Designing a minibinder against an FHA domain-containing protein

Our target is an FHA domain-containing protein from Chloroflexota.

Here is the target's sequence: MIRCAHCGAENLPNTLFCEECAKPLMKSQAIPVRLVSVGEGWEIKVVLEDEIIIGRQDPEREIRPHVDLNDYGGLEKGISRRHLRLFRKGQEVFAEDLGSVNGSFLNNRRLLSFVPEPVHSGDELRLGGEVLQIFFEEG

And here is the starting binder: GRRRRRRRRRRLARQIAREINATNRDHDRLAPILVRLHRAAEEAGDEEGMRIVERARGAILRALDDLIDELKDVLAQL

This is the structural model for those sequences.
């Protein structure tokens, strides 16, 4: 059961909005995310509030992903401008391929475009030719 | 008057919240089923079956997410 911070009502764990007061049950706490290149060892730290778009910047279309892999060879590795997003759904984090050209993979399984799947700390995300290991650093 | 209108809005908000939650639970229930169907086609080497399932999976789950987003917008206006 999840207790609503606004009215105190108990709700089922997979409930997004309190069924008594209609306020969000999702904590506003940001989730620290660490993305580590498996092959190259660099890492990017970002904070997941609602969603994170991973991709390549495109200044001409004013596309600015939250994680811009241009500096890490993103174009060469076949990463799309809007490749994959990470977002929260209840207490879980999900990955969703955004129609990428070369696909997104979770633990070597291809993600269907526009279909979210749960992601856990230690999972591997492959975006085209780039393999990232994802870590959540909350308690 | 104003008190009655607030009570009606609160009841509507609760109904919308329940619909969001139910739609989200349907999405969570269906997603793994559709993943299993895609995997079965993949293991059978059925490329056309994979395309059919992928298109249907995307359309169905995307529609549910879009509905959730629209209901969230309505709820935010109440």
């Amino acid at each position: 059961m999840i207790r609503c911070a606004h009215c105190g009502a108990e709700n089922l764990p997979n409930t997004l909005f309190c069924e008594e007061c209609a306020k969000p049950l999702m904590k506003s706490q940001a989730i620290p995310v660490r993305l580590v290149s498996v092959g190259e060892g660099w890492e990017i730290k970002v904070v997941l509030e609602d969603e994170i778009i991973i991709g390549r910047q495109d200044p001409e279309r004013e596309i600015r992903p939250h994680v811009d892999l241009n500096d890490y060879g993103g174009l060469e590795k076949g990463i799309s401008r809007r490749h994959l997003r990470l977002f929260r759904k209840g207490q879980e984090v999900f990955a969703e391929d955004l129609g990428s050209v070369n696909g997104s993979f979770l633990n070597n399984r291809r993600l269907l475009s526009f279909v979210p799947e749960p992601v856990h700390s230690g999972d591997e995300l492959r975006l085209g030719g780039e393999v990232l290991q994802i870590f959540f650093e909350e308690g | 008057g104003r008190r009655r209108r607030r009570r009606r809005r609160r009841r509507l908000a609760r109904q919308i919240a329940r619909e969001i939650n139910a739609t989200n639970r349907d999405h969570d229930r269906l997603a793994p089923i559709l993943v299993r169907l895609h995997r079965a086609a993949e293991e059978a080497g059925d490329e056309e079956g994979m395309r059919i399932v992928e298109r249907a999976r995307g359309a169905i789950l995307r529609a549910l997410d879009d509905l959730i987003d629209e209901l969230k917008d309505v709820l935010a206006q109440l």

Every structure and binding outcome that follows is computed, not measured.

The first candidate is A31V, on the binder's first helix, where the alanine has no lasting contact with the target. In terms of predicted binding, A31V is a large improvement over the starting design. The valine only grazes target V115, and binder E54 picks up a hydrogen bond to target S113. Extra nonpolar bulk may improve the fit, though such small changes hardly explain so large a gain. We carry A31V forward as the baseline, our best design so far.

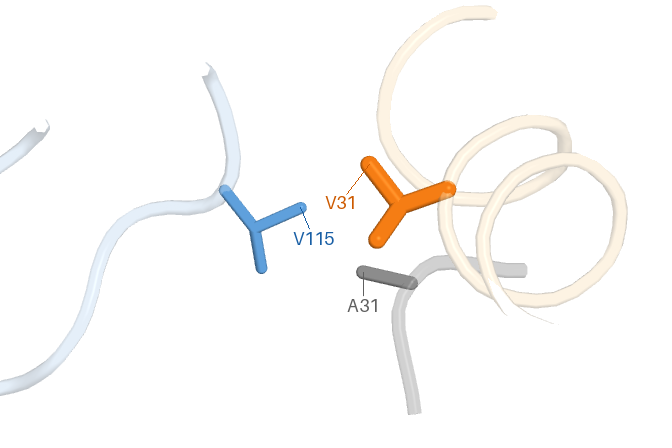
A31V beside target V115, with the old side chain gray, the new one orange and the target's residue blue. Dashes in these pictures mark polar contacts in a single prediction; the text counts only contacts that most of the models share.

Next come R18P, N21E, E54R and K72E together. Binder R18 rests against target E19, while N21 hydrogen-bonds to that glutamate and to the backbone of target L16 and F17. On the second helix, E54 bonds to target S113 and K72 leans on target F17. Modelled with the target, this variant is seemingly a far weaker binder, and it finds no reliable placement. Proline could disturb the helix, and glutamate at 21 could repel target E19, but we cannot separate the effects.

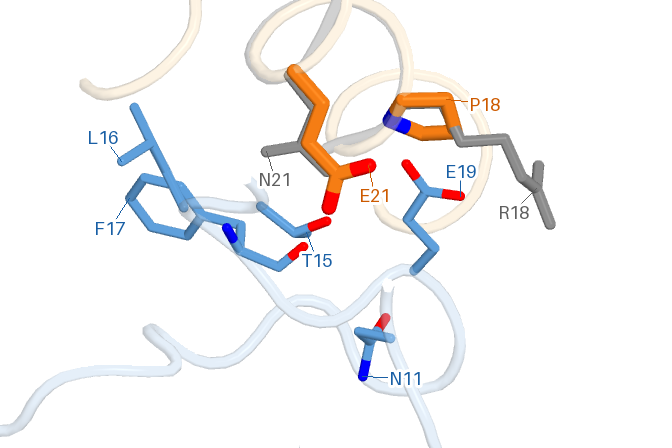
N21E and R18P, overlaid on the baseline's pose, near target T15, L16, F17 and E19.

Now take R18Q, N24R, R25V and D65Y. Binder R18 touches target E19, N24 touches target L16, and R25 bonds to target N14, T15 and E19. Binder D65 forms a salt bridge with target R85, close to the target's negative E96. One would expect this variant to bind much more weakly than the baseline. With no trustworthy pose, we can only suspect that removing those salt bridges contributes.

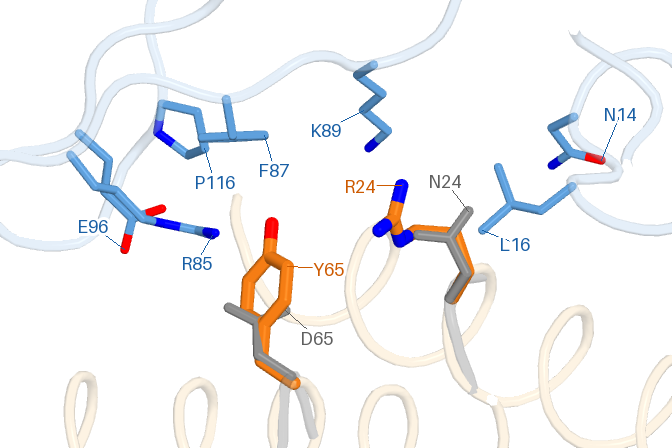
D65Y and N24R, overlaid on the baseline's pose, near target L16, R85, K89 and E96.

Our next candidate combines H27K, G58H, R62G and D65R. Binder H27 has no steady partner, G58 grazes target F114, R62 sits near the target's similarly charged R82, and D65 pairs with target R85. Versus the baseline, the combination is predicted to bind better. Binder K27 now forms a salt bridge with target E96 and a hydrogen bond to the backbone of target F114. Binder H58 meets target S113, and R65 lies against target R85, L98 and F114, despite sharing a charge with R85. Binder D69 also pairs with target R82, and K72 with target D50 and E51. Better charge matching overall is a plausible reason, though no single mutation can take the credit. All four join A31V in the baseline.

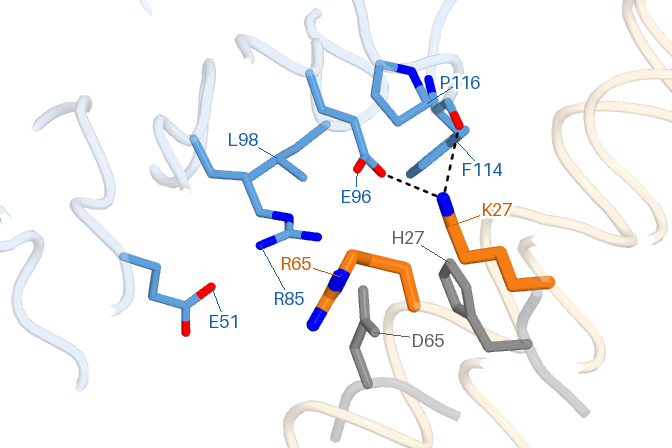
D65R and H27K among target R85, E96, L98 and F114.

From there we try R57E, H58G, R65Q and D69W. Binder R57 touches target L112 and bonds to the backbone of target S113, while H58, R65 and D69 make the contacts we just met. For predicted binding, this is a step backward. Binder W69 settles against target I53, R82 and L98, but the salt bridge there is gone, as are the backbone hydrogen bonds from positions 27 and 57. The new packing apparently cannot make up for the losses.

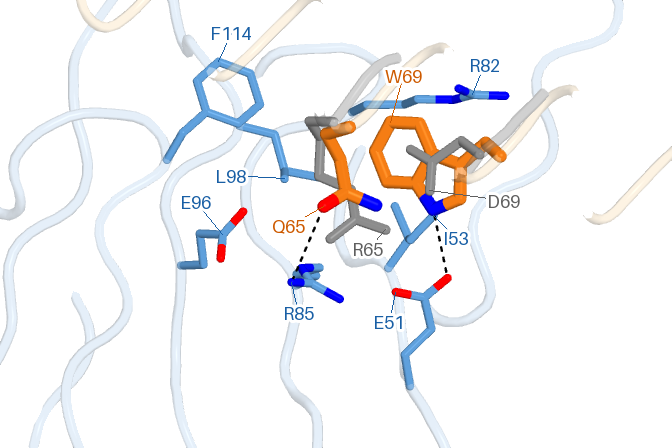
R65Q and D69W with target E51, I53, R82, R85, L98 and F114.

What about H38N alone? The histidine lies against target L112. In the modelled complex, the variant seems no different as a binder. Asparagine still reaches that leucine, which suggests the ring is dispensable. The baseline keeps H38.

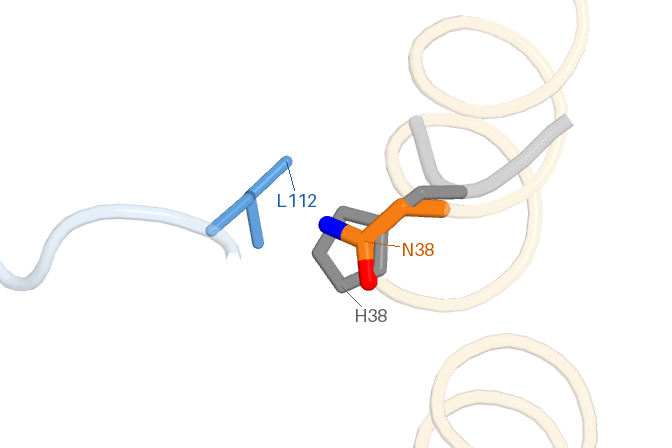
H38N beside target L112.

Then there is I16V, at a first-helix position with no regular target contact. One would expect this variant to bind about as tightly as the baseline. Valine makes no steady contact either, so the interface presumably does not notice the missing carbon. We stay with I16.

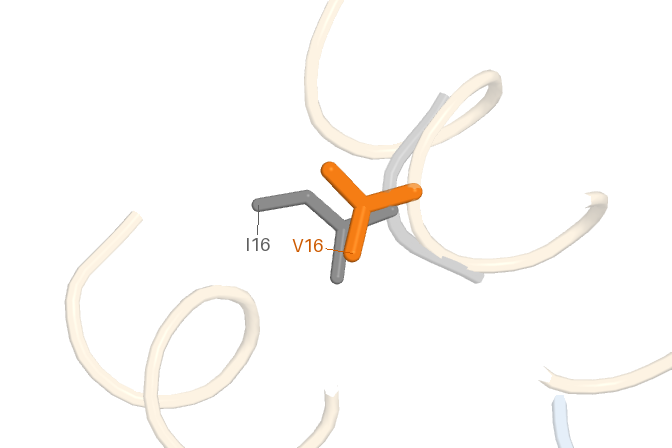
I16V, with no target residue near enough to draw.

Consider L61P, on the second helix, where leucine sits against target F114. Versus the baseline, it is predicted to bind far worse. Proline still touches the phenylalanine, but binder K27 loses its bonds to target E96 and F114, and D28 parts from target K89. Proline lacks the backbone hydrogen a helix relies on, so it may distort the local structure and displace binder K27.

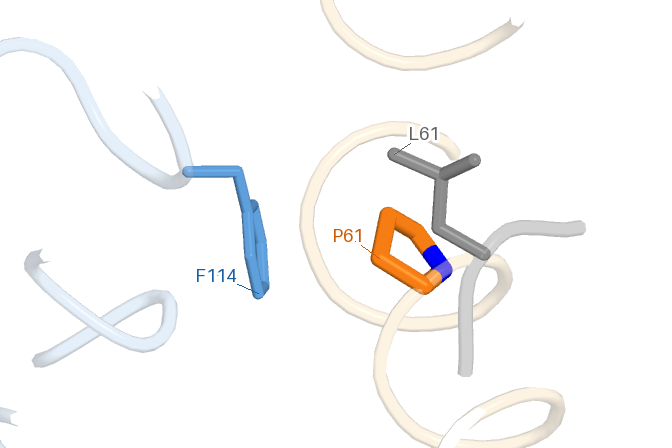
L61P beside target F114, with the earlier binder overlaid on the new pose.

R57K replaces the arginine that touches target L112 and bonds to the backbone of target S113. What it does, basically, is reduce predicted binding. Lysine merely brushes target L112, S113 and F114, and the hydrogen bond disappears. Since the charge is unchanged, arginine's reach and its broad hydrogen-bonding tip are probably what count.

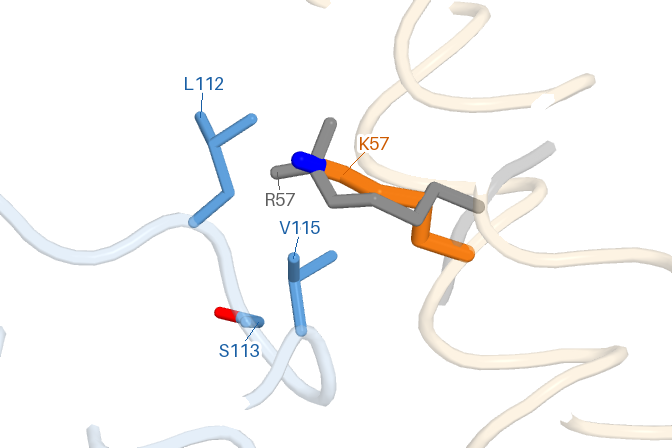
R57K with target L112, S113 and V115.

D28E lengthens the acidic side chain that pairs with target K89. In terms of computed binding, it is neither a gain nor a loss. Glutamate keeps the salt bridge and adds a hydrogen bond to target N14, while binder K72 lets go of target D50. These changes may cancel, or may simply matter little. D28 stays.

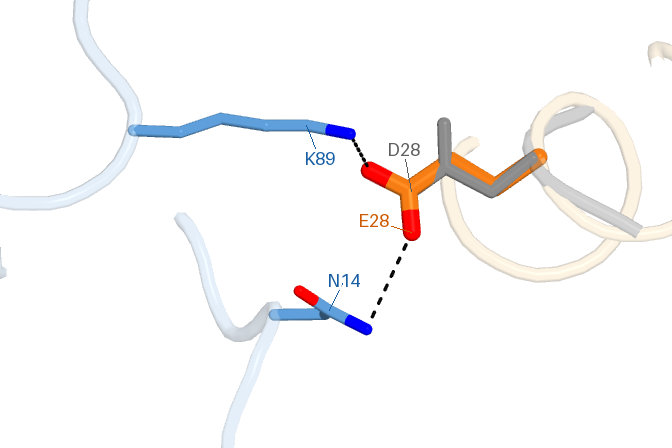
D28E with target N14 and K89.

Now we combine R39M, H58F, R65V and K72Y. Binder R39 skims target L112, H58 touches target S113, and R65 spans target R85, L98 and F114. Binder K72 contacts target F17 and pairs with target D50 and E51. Modelled in complex, this variant appears to be a weaker binder. Although F58 spreads across target G99, S113 and F114, V65 retains only target F114, and Y72 only target F17. Lost reach and lost salt bridges could both contribute.

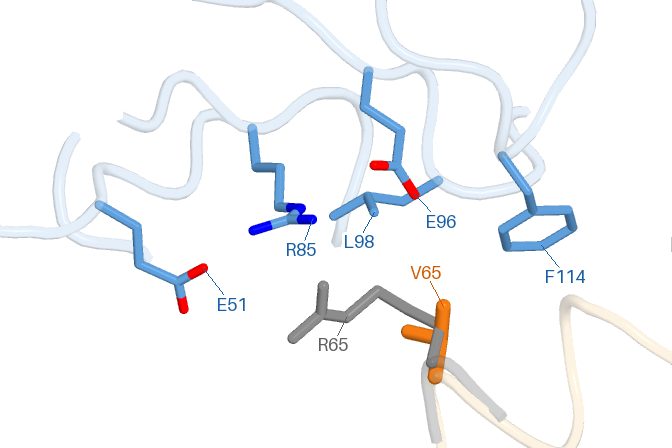
R65V near target R85, E96, L98 and F114.

R65Y on its own replaces that same arginine, lying across target R85, L98 and F114. We would expect this variant to bind far more weakly than the baseline. Tyrosine hydrogen-bonds to target R85 and E96 but gives up target L98, and binder K27 loses its bonds to target E96 and F114. The tyrosine may be competing with that lysine. Notice that relieving an apparent charge repulsion can come at the expense of a neighbor's contacts.

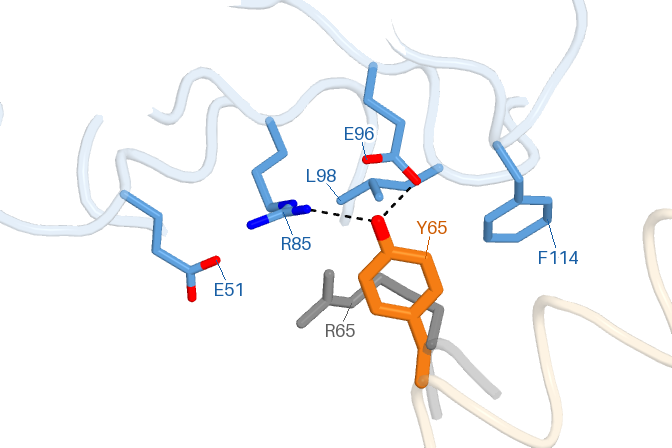
R65Y near target R85, E96, L98 and F114.

Another candidate brings together N21Q, R39M, R57E and K72R. Recall that binder N21 bonds to target E19 and the backbone of target L16 and F17. Binder R39 and R57 sit by target L112, with R57 also bonding to target S113, and K72 meets target F17, D50 and E51. Against the baseline, this set is computed to bind much worse. Binder Q21 and E57 make only glancing contacts, while R72 keeps target F17 and D50. Glutamine may be too long for the bonds asparagine makes, although the charge reversal at 57 could share the blame.

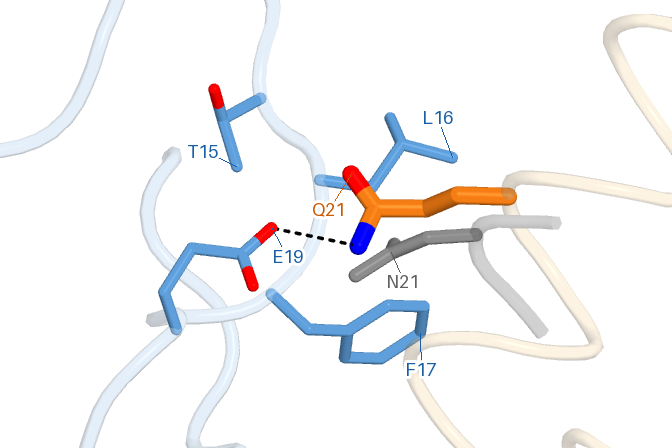
N21Q with target T15, L16, F17 and E19.

With L61I, we return to the leucine resting on target F114. For predicted binding, this mutation is a step back from the baseline. Isoleucine keeps that contact, yet binder K27 and D28 lose the same bonds as they did with proline. Branching next to the backbone suits a helix less well than leucine's shape does, so this may be a milder version of the same disturbance.

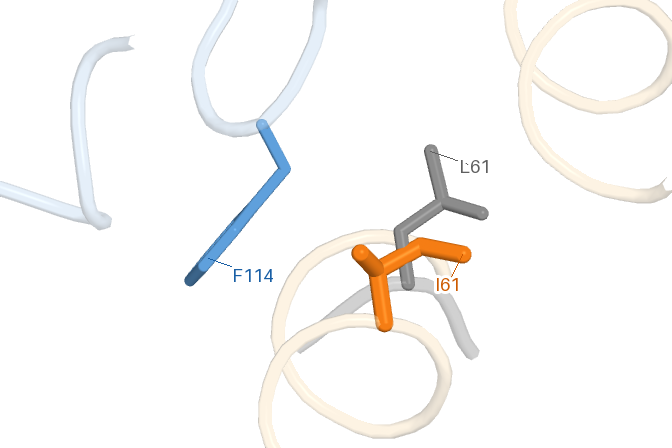
L61I beside target F114.

N24Q extends an amide side chain that lies against target L16. Modelled with the target, the variant looks about as strong a binder as the baseline. Glutamine preserves the contact, which may be all this position needs. The salt bridges from binder D28 to target K89 and from binder K72 to target D50 drop out, suggesting that neither is essential. We keep N24.

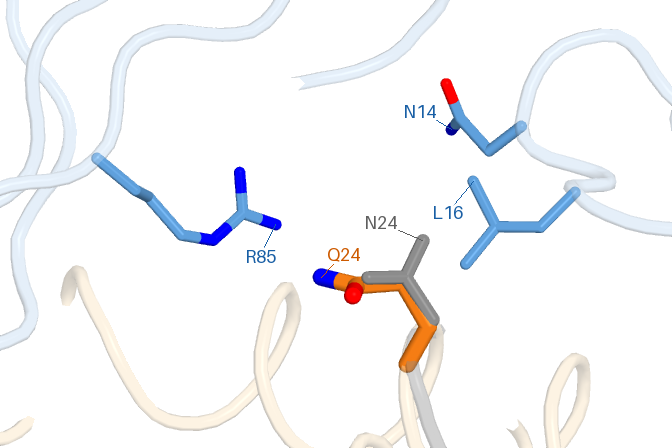
N24Q with target N14, L16 and R85.

Now consider R18H, R25K, R65F and L75T. Binder R18 touches target E19, R25 bonds to target T15 and E19, R65 covers target R85, L98 and F114, and L75 rests on target F17. What these mutations do, in the prediction, is reduce binding. Binder H18 gains a hydrogen bond to target E19 and F65 packs broadly, but K25 has no steady contact and K27 loses its backbone bond to target F114. Those polar losses probably outweigh the gains, though no one mutation is isolated.

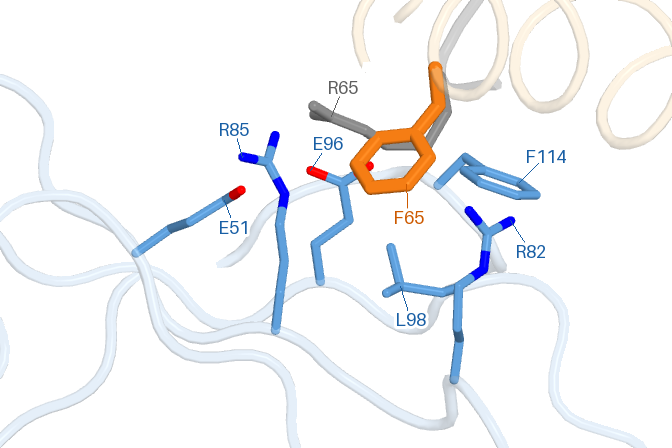
R65F among target R82, R85, L98 and F114.

So the best design overall carries H27K, A31V, G58H, R62G and D65R. It has a confidently modelled interface and is predicted to bind far better than the starting design.

Here is its sequence: GRRRRRRRRRRLARQIAREINATNRDKDRLVPILVRLHRAAEEAGDEEGMRIVERARHAILGALRDLIDELKDVLAQL

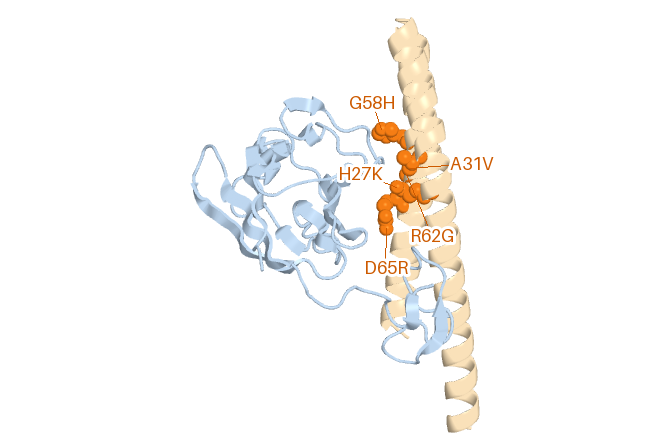
The whole final complex, with the target pale blue, the binder pale orange and the side chains that differ from the start as orange spheres.

What, then, does this target want? Along its loop from L112 to V115, the predictions favor a binder with valine rather than alanine at 31, arginine at 57 and leucine at 61. Nearby, they favor arginine at 65, lying across target L98 and F114, and lysine at 27, reaching target E96 and the backbone of target F114. The case for that lysine is indirect, but its bonds repeatedly vanish in candidates predicted to bind more weakly.

Along the target's loop from T15 to E19, the favored binder offers asparagine at 21 for backbone hydrogen bonds, arginine at 25 for target E19, and nonpolar I20 and L75 against target F17. Binder K72 and D69 supply complementary charges for target E51 and R82. These preferences rest on modelled contacts and grouped mutations, so they are less certain.

The predictions tolerate the modest swaps we saw at binder positions 16, 24, 28 and 38. They disfavor proline or isoleucine at 61, lysine at 57 and tyrosine at 65, and, more broadly, extra aromatic packing bought at the cost of well-placed polar contacts.